Designing a minibinder against a cyclic nucleotide-binding domain-containing protein

Target sequence: MDKNFSFLNSISEISEATFKKLLEAATLVNVEAGNQLIKADESPSKVYLLISGFMRAYLSSETGKEYNKKFFLPYNFVASLTALIKNEKSRLTYETLTDCQLYEMNFEVFMNFVNTDLSICKLYVKTLEGVFMDDEKRQLEFISMNATQRYLALKKEISDIDSLIPQYQIASYLSITPVQLCRIRKKLNANY

Starting binder sequence: DEEDEVEDDEAYAKLLFGDNPVLLKLFLKQAKKEVEEDPDDNGPFGRIYRYFAASGNEEFKEAV

This is the structural model for those sequences.
């Protein structure tokens, strides 16, 4: 069974014929590390499925500081969805952290499938539910957990995160400094 | 500059919580706890908390 078919079918049941329609409309692309697939202040037009590699979405401030909002792992969907839906410029930049392989599709083409094929509409709804629940979980973490608890929650999600993502990127994602992260890691190791 | 850093951190907090005043108040309350637990905290949450504490902002007073 095709791994991409199994993935989509695990979100919402789709036929092989429906999968082939989606696959035919998508383009498989290889992107080198450090590329900005979606740039802040530009109008996006595409949605992606990450197949291999890692990505981040970040806010760039007027002073040039970067704040990591999200990391993307294989078999995560990548899109500046609010900008796509509202036909606005993206507020975030979406950048590869490693060499990546992705399926890309034009958003208007994808939404035409959503509007004309019930199984693709159900897939879209289930994907949005997942995104909403992840966003809610992260908001609750920031209002109810301290930095140590947030770090442990991240490691529970991505057990090898420390070997995959540089510590300063992780610190940014947790809304702490690299020095604070270092202190947290030392304290956790000392509590053997 | 400290004021510029806080404005950047505020924009990041708005990105995460939007303009929802209830969530923002809860966020500031958590930031207060983090500063109390780690007074050397110079991360975005601690910087935002200390800035508004010094300013006397009415929304901040209500949150904490």
């Amino acid at each position: 069974m095709d791994k991409n078919f199994s993935f989509l079918n695990s979100i919402s049941e789709i036929s092989e014929a429906t999968f082939k329609k989606l696959l035919e409309a998508a383009t498989l692309v290889n992107v080198e590390a450090g590329n900005q697939l979606i740039k802040a202040d530009e109008s996006p037009s595409k949605v992606y499925l990450l197949i291999s590699g890692f990505m981040r979405a970040y806010l760039s401030s007027e002073t040039g500081k970067e704040y990591n909002k999200k990391f993307f792992l294989p078999y995560n969907f990548v899109a500046s969805l609010t900008a796509l839906i509202k036909n606005e410029k993206s507020r975030l930049t979406y950048e590869t952290l490693t060499d990546c392989q992705l399926y890309e599709m034009n958003f208007e083409v994808f939404m035409n499938f959503v509007n004309t094929d019930l199984s693709i509409c159900k897939l879209y709804v289930k994907t949005l539910e997942g995104v909403f629940m992840d966003d809610e979980k992260r908001q609750l973490e920031f209002i109810s957990m301290n930095a140590t608890q947030r770090y442990l929650a991240l490691k529970k999600e991505i057990s090898d995160i420390d070997s995959l993502i540089p510590q300063y990127q992780i610190a940014s994602y947790l809304s702490i400094t690299p020095v604070q992260l270092c202190r947290i890691r030392k304290k956790l190791n000392a509590n053997y | 500059d400290e004021e510029d850093e806080v404005e950047d951190d505020e924009a990041y907090a708005k990105l995460l919580f939007g303009d929802n005043p209830v969530l923002l108040k809860l966020f500031l309350k958590q930031a207060k706890k983090e500063v109390e637990e780690d007074p050397d905290d110079n991360g975005p949450f601690g910087r935002i908390y200390r800035y508004f504490a010094a300013s006397g902002n009415e929304e901040f007073k209500e949150a904490v």

All structures and outcomes here are computed predictions rather than measurements, and real binding may differ.

Q: In the binder's first helix, A11 just grazes the target's L59. What does A11->Y do?

A: The mutant is predicted to bind more weakly, so the starting design remains the running best. It cannot be placed reliably on the target, which leaves its contacts unknown. Tyrosine's rigid ring may be too bulky here.

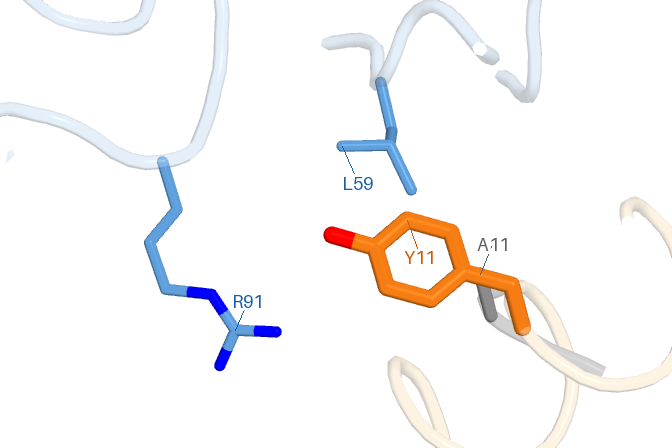
A11->Y is shown near target L59 and R91, with the old side chain gray, the new one orange and target residues blue. These views use one predicted model apiece and draw its polar contacts as dashes; the text follows the consensus of the predictions, so the two can differ.

Q: The binder's loop residue N42 lightly touches target T177. How does N42->D fare?

A: It is a better predicted binder and becomes the running best. D42 brushes target T177 and Q180. Elsewhere, binder D9 gains a backbone hydrogen bond to target Y67, and binder Y12 meets target L59. Aspartate adds negative charge with little change in shape, and may help by settling the loop.

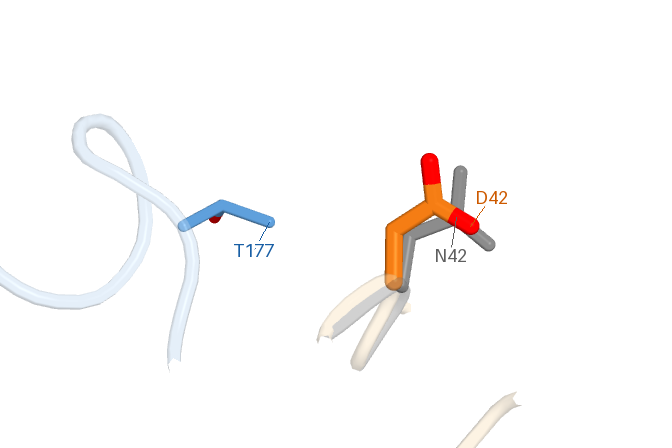
N42->D is shown beside target T177.

Q: In the binder's second helix, F27 makes only glancing contact with target I143. What follows from F27->A?

A: This mutant is predicted to bind more tightly, and the change is kept. A27 grazes target F142 and I143. Binder L15 reaches target R91 and binder D42 gains a backbone hydrogen bond to target Q180, although binder E5 loses its salt bridge to target K65. Removing a large ring that offered little contact may let the helices sit better.

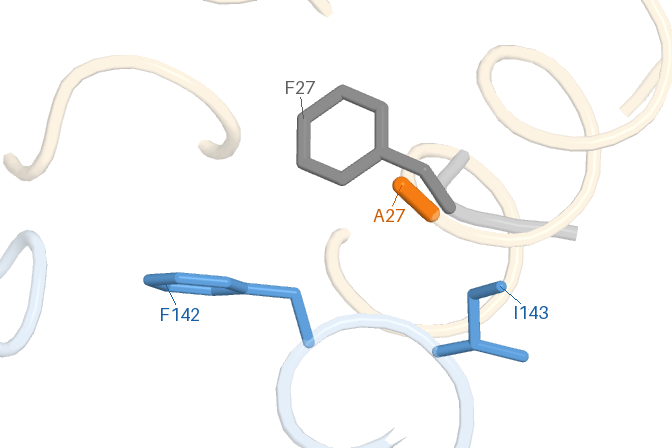
F27->A is shown with target F142 and I143.

Q: Binder G18 brushes target Q139, binder L23 rests on target I143, and binder E34 contacts target N146 and forms a salt bridge with R150. What happens with G18->T, L23->S and E34->K together?

A: The result is a far poorer predicted binder, with no dependable bound arrangement, and it is dropped. Lysine could repel target R150, serine gives up hydrophobic surface, and threonine restricts a flexible loop position, but their effects cannot be separated.

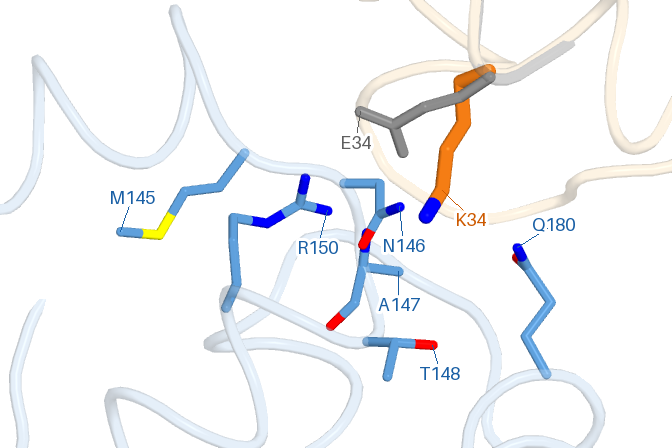
E34->K, overlaid on the earlier design's pose, is shown near target M145, N146, R150 and Q180.

Q: Binder L15 lies against target L59, K69, R91 and L92. Binder Q30 contacts target I143 and M145, hydrogen bonding to the latter's backbone, while binder E34 engages target N146 and R150. What comes of L15->I, Q30->K and E34->N?

A: The mutant is predicted to bind far more weakly, and the running best stands. I15 keeps only target K69 and L92. K30 adds target S144 but loses the hydrogen bond, and N34 keeps target N146 without the salt bridge. Binder L23 also leaves target I143. Poorer hydrophobic packing may outweigh a new salt bridge from binder D19 to target R91, though no single change can be blamed.

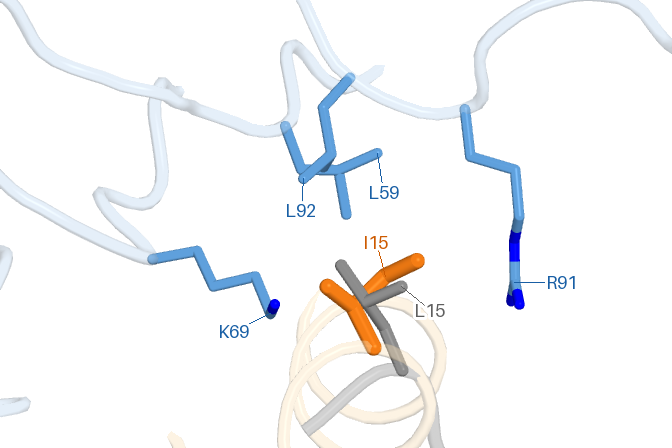
L15->I is shown among target L59, K69, R91 and L92.

Q: What does L15->V do alone, at that same binder position against target L59, K69, R91 and L92?

A: Predicted binding is about the same, and leucine stays. V15 loses target R91 but holds L59, K69 and L92, while binder E5 regains its salt bridge to target K65. A smaller hydrophobic side chain seems sufficient for this patch.

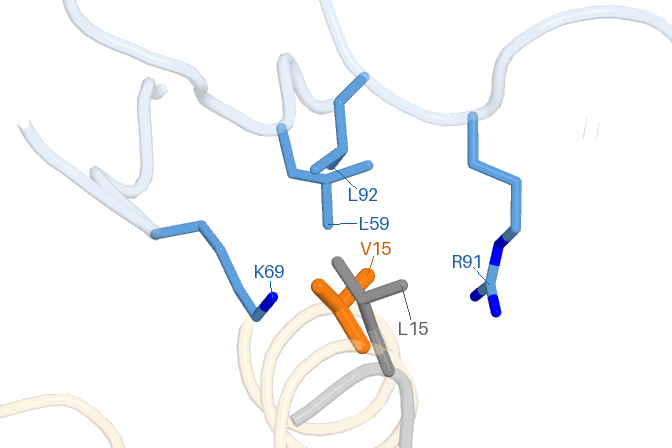
L15->V is shown among target L59, K69, R91 and L92.

Q: In the binder's third helix, R47 sits near target K65, another positive charge. What is the effect of R47->E?

A: The mutant is a far poorer predicted binder and is set aside. E47 finds no lasting partner on the target, so reversing the charge creates no salt bridge. Binder L15 loses target R91, and a hydrogen bond to target Q180 shifts from binder D42 to D41. These modest differences do not explain so large a loss.

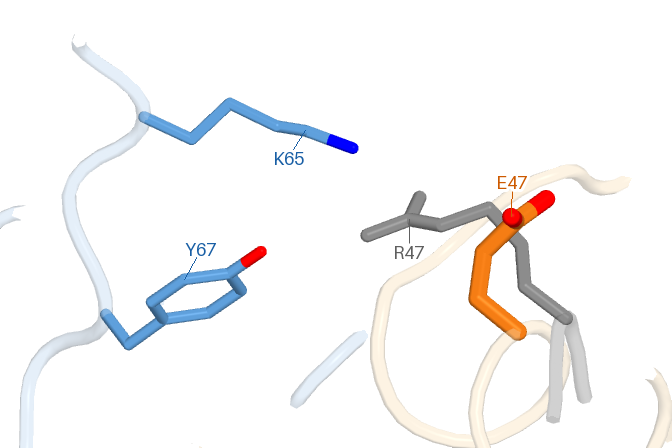
R47->E is shown with target K65 and Y67.

Q: Binder Y12 rests on target L59 and Y67 and hydrogen bonds to R138 and the backbone of N68. Binder K14 has no lasting target contact, and binder E34 engages target N146 and R150. How do Y12->F, K14->R and E34->N fare together?

A: This combination is predicted to bind more tightly and becomes the running best. F12 gives up the hydrogen bonds but lies against target L59, Y67, N68 and K69. R14 still has no steady partner. N34 stays against target N146, trading the salt bridge for a hydrogen bond to the backbone of M145. Binder F17 shifts from target F142 to I143, and binder D38 gains a hydrogen bond to target Q180 as binder D42 loses its own. Broader ring packing or the new backbone bond could be responsible, but neither is isolated.

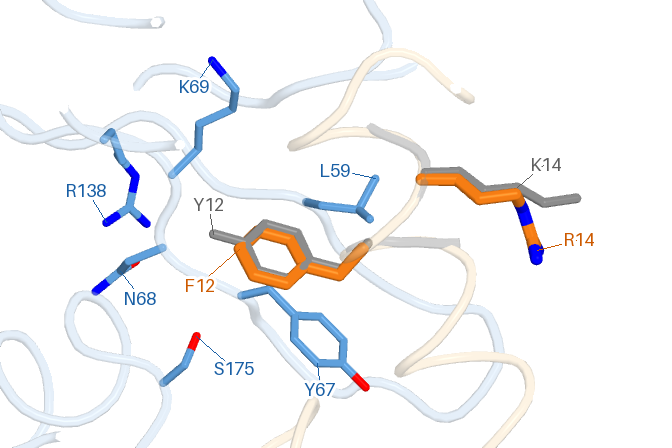
Y12->F and K14->R are shown with target L59, Y67, N68, K69 and R138.

Q: Binder L15 now contacts target L59, K69 and L92. What does L15->V do in this setting?

A: It leaves predicted binding essentially unchanged and is not adopted. V15 keeps the same partners, and binder F17 regains target F142. Valine apparently covers the part of this surface that matters.

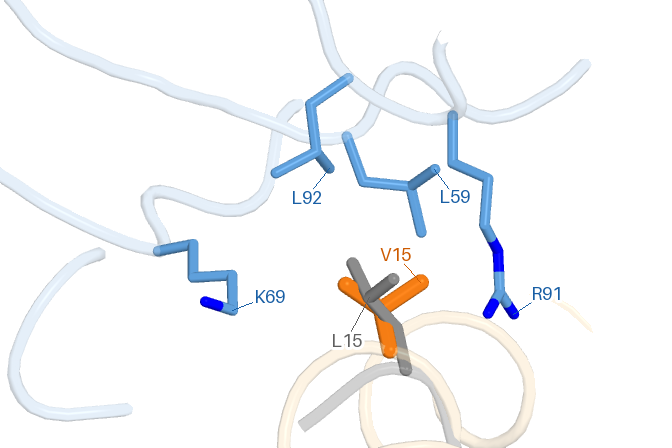
L15->V is shown beside target L59, K69, R91 and L92.

Q: Binder A11 still only grazes target L59. What about A11->E?

A: The mutant is neither a better nor a poorer predicted binder, so alanine remains. E11 makes fuller contact with target L59, but a charged side chain probably gains little from lying against leucine.

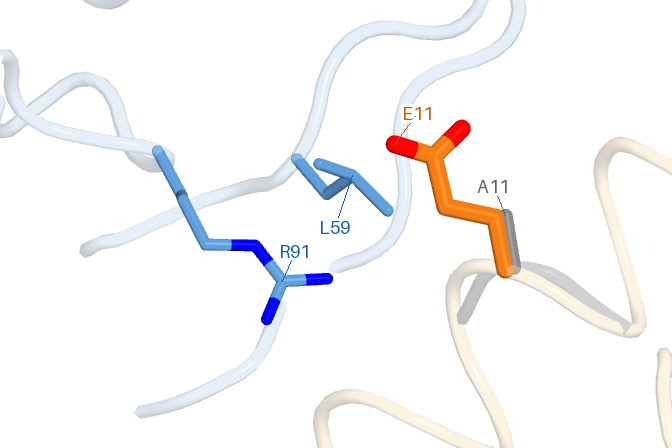
A11->E is shown near target L59 and R91.

Q: In the binder's first helix, D8 hydrogen bonds to target S61 and T63 and rests against S61 and Y67. What happens with D8->A?

A: Predicted binding holds about level, and the running best is unchanged. A8 retains only the contact with target Y67. The lost hydrogen bonds may be worth little because water can satisfy the same groups.

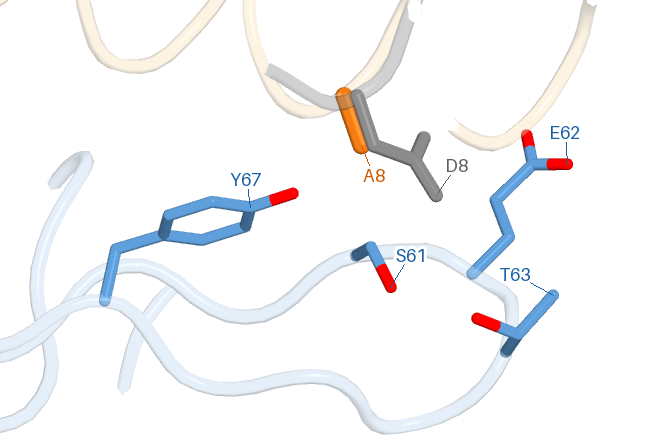
D8->A is shown with target S61, E62, T63 and Y67.

Q: Binder A27 lightly touches target F142 and I143. What does the reversal A27->F do?

A: It gives a poorer predicted binder, so alanine is retained. F27 merely grazes target I143. Binder F17 regains target F142, but binder L23 loses target I143 and binder D41 loses its hydrogen bond to target Q180. Both directions of this swap suggest that the ring hinders its neighbors' fit.

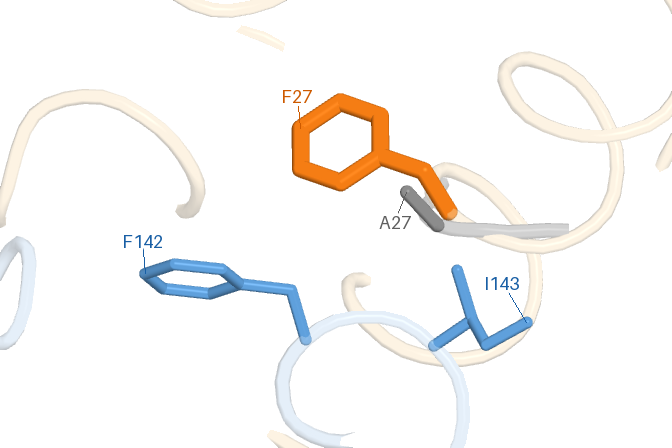
A27->F is shown with target F142 and I143.

Q: Binder A11 brushes target L59, binder D41 contacts and hydrogen bonds to target Q180, and binder P44, in the third helix, sits on target Y67 and S175. What follows from A11->E, D41->E and P44->V?

A: The mutant is predicted to bind about as tightly as the running best and is not carried forward. E11 leans on target L59, E41 keeps the hydrogen bond, and V44 keeps proline's partners while adding a bond between its backbone and that of target S175. Binder D19 and D42 gain contacts, while binder D38 loses target Q180. The gains may be small or may offset the losses.

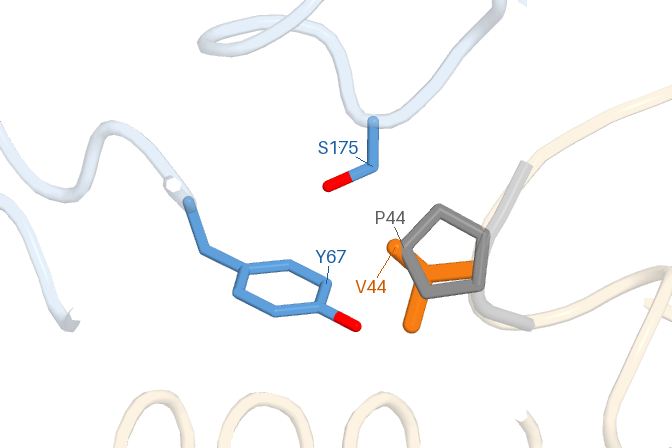
P44->V is shown beside target Y67 and S175.

Q: Early in the binder's first helix, E5 skims target K65 and Y67. How does E5->Q fare?

A: There is no appreciable change in predicted binding, and glutamate stays. Q5 hydrogen bonds to both residues and lies against target K65, which is no longer close to binder R47. As at binder position 8, polar contacts here seem to add little.

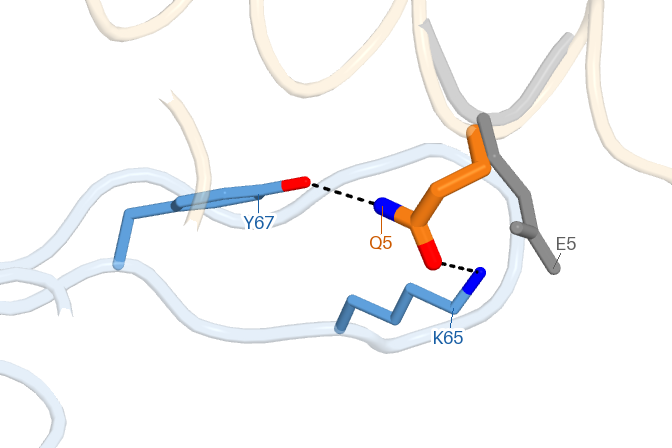
E5->Q is shown with target K65 and Y67.

Q: Binder L26 rests on target I143, binder D38 hydrogen bonds to target Q180, and binder P44 contacts target Y67 and S175. What comes of L26->N, D38->V and P44->G?

A: This mutant is predicted to bind far more weakly and is discarded. Its position on the target is too uncertain to assign contacts. Asparagine puts a polar group at a hydrophobic contact, valine's side chain cannot hydrogen bond, and glycine may loosen the helix. Any of these could contribute.

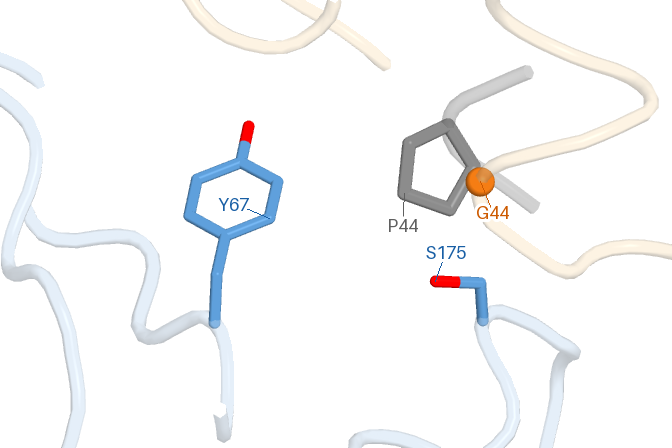
P44->G, overlaid on the earlier design's pose, is shown with target Y67 and S175.

Q: The binder's loop residue D40 lies against target R183 and forms a salt bridge with it. What does D40->W do?

A: It yields a comparable predicted binder, and aspartate is kept. W40 lies against target V179 and R183, while binder F12 and L15 lose target K69. The ring's new packing may roughly repay the lost salt bridge and contacts.

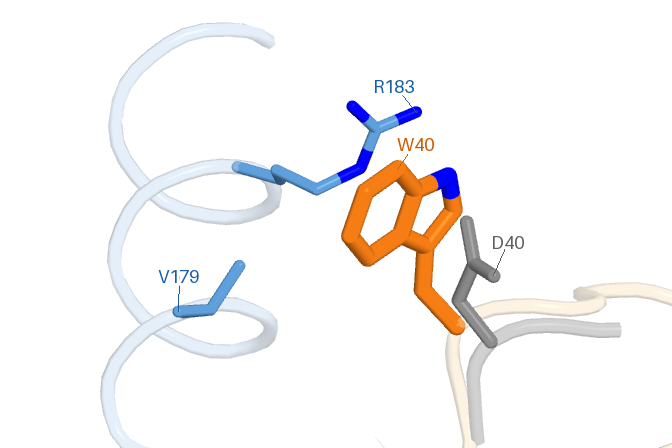
D40->W is shown with target V179 and R183.

The best design overall carries Y12->F, K14->R, F27->A, E34->N and N42->D. It is predicted to bind far more tightly than the starting design, and its interface is modelled with confidence.

Final binder sequence: DEEDEVEDDEAFARLLFGDNPVLLKLALKQAKKNVEEDPDDDGPFGRIYRYFAASGNEEFKEAV

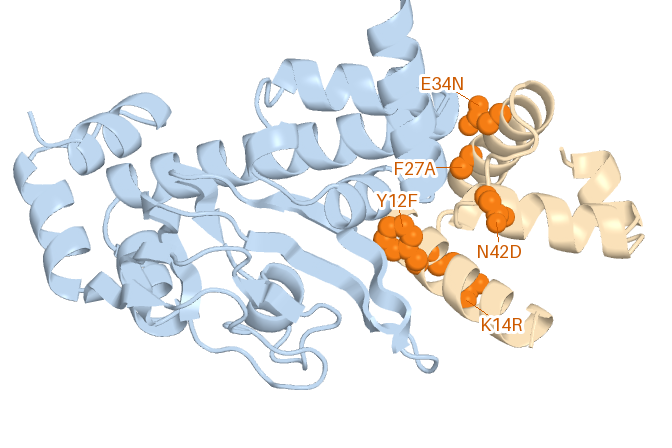
The whole final complex is shown with the target pale blue, the binder pale orange and the side chains that differ from the start as orange spheres.

For this target, the predictions favor hydrophobic side chains over two areas. On the target's strands and adjoining loop, binder F12 and L15 cover L59, Y67, K69 and L92, with valine serving about as well at 15. Around the target's helical F142 and I143 sit binder L16, F17, L23, L26 and F45, while binder P44, or valine in a combined mutant, covers target Y67 and S175. Most of these roles are inferred from contacts rather than isolated changes.

Among polar residues, the favored design has binder Q30 and N34 near target M145 and N146, and an acidic loop facing target Q180 and R183. The clearest individual preferences are aspartate over asparagine at binder position 42 and small alanine over phenylalanine at 27. Binder positions 5, 8 and 40 tolerate the replacements tried, as 11 does glutamate.

The predictions argue against tyrosine at binder position 11, phenylalanine at 27 and glutamate at 47, even though R47 lies near a like charge. They also disfavor the combinations that make binder L23 or L26 polar, and the one containing I15 and K30, although the responsible changes remain uncertain.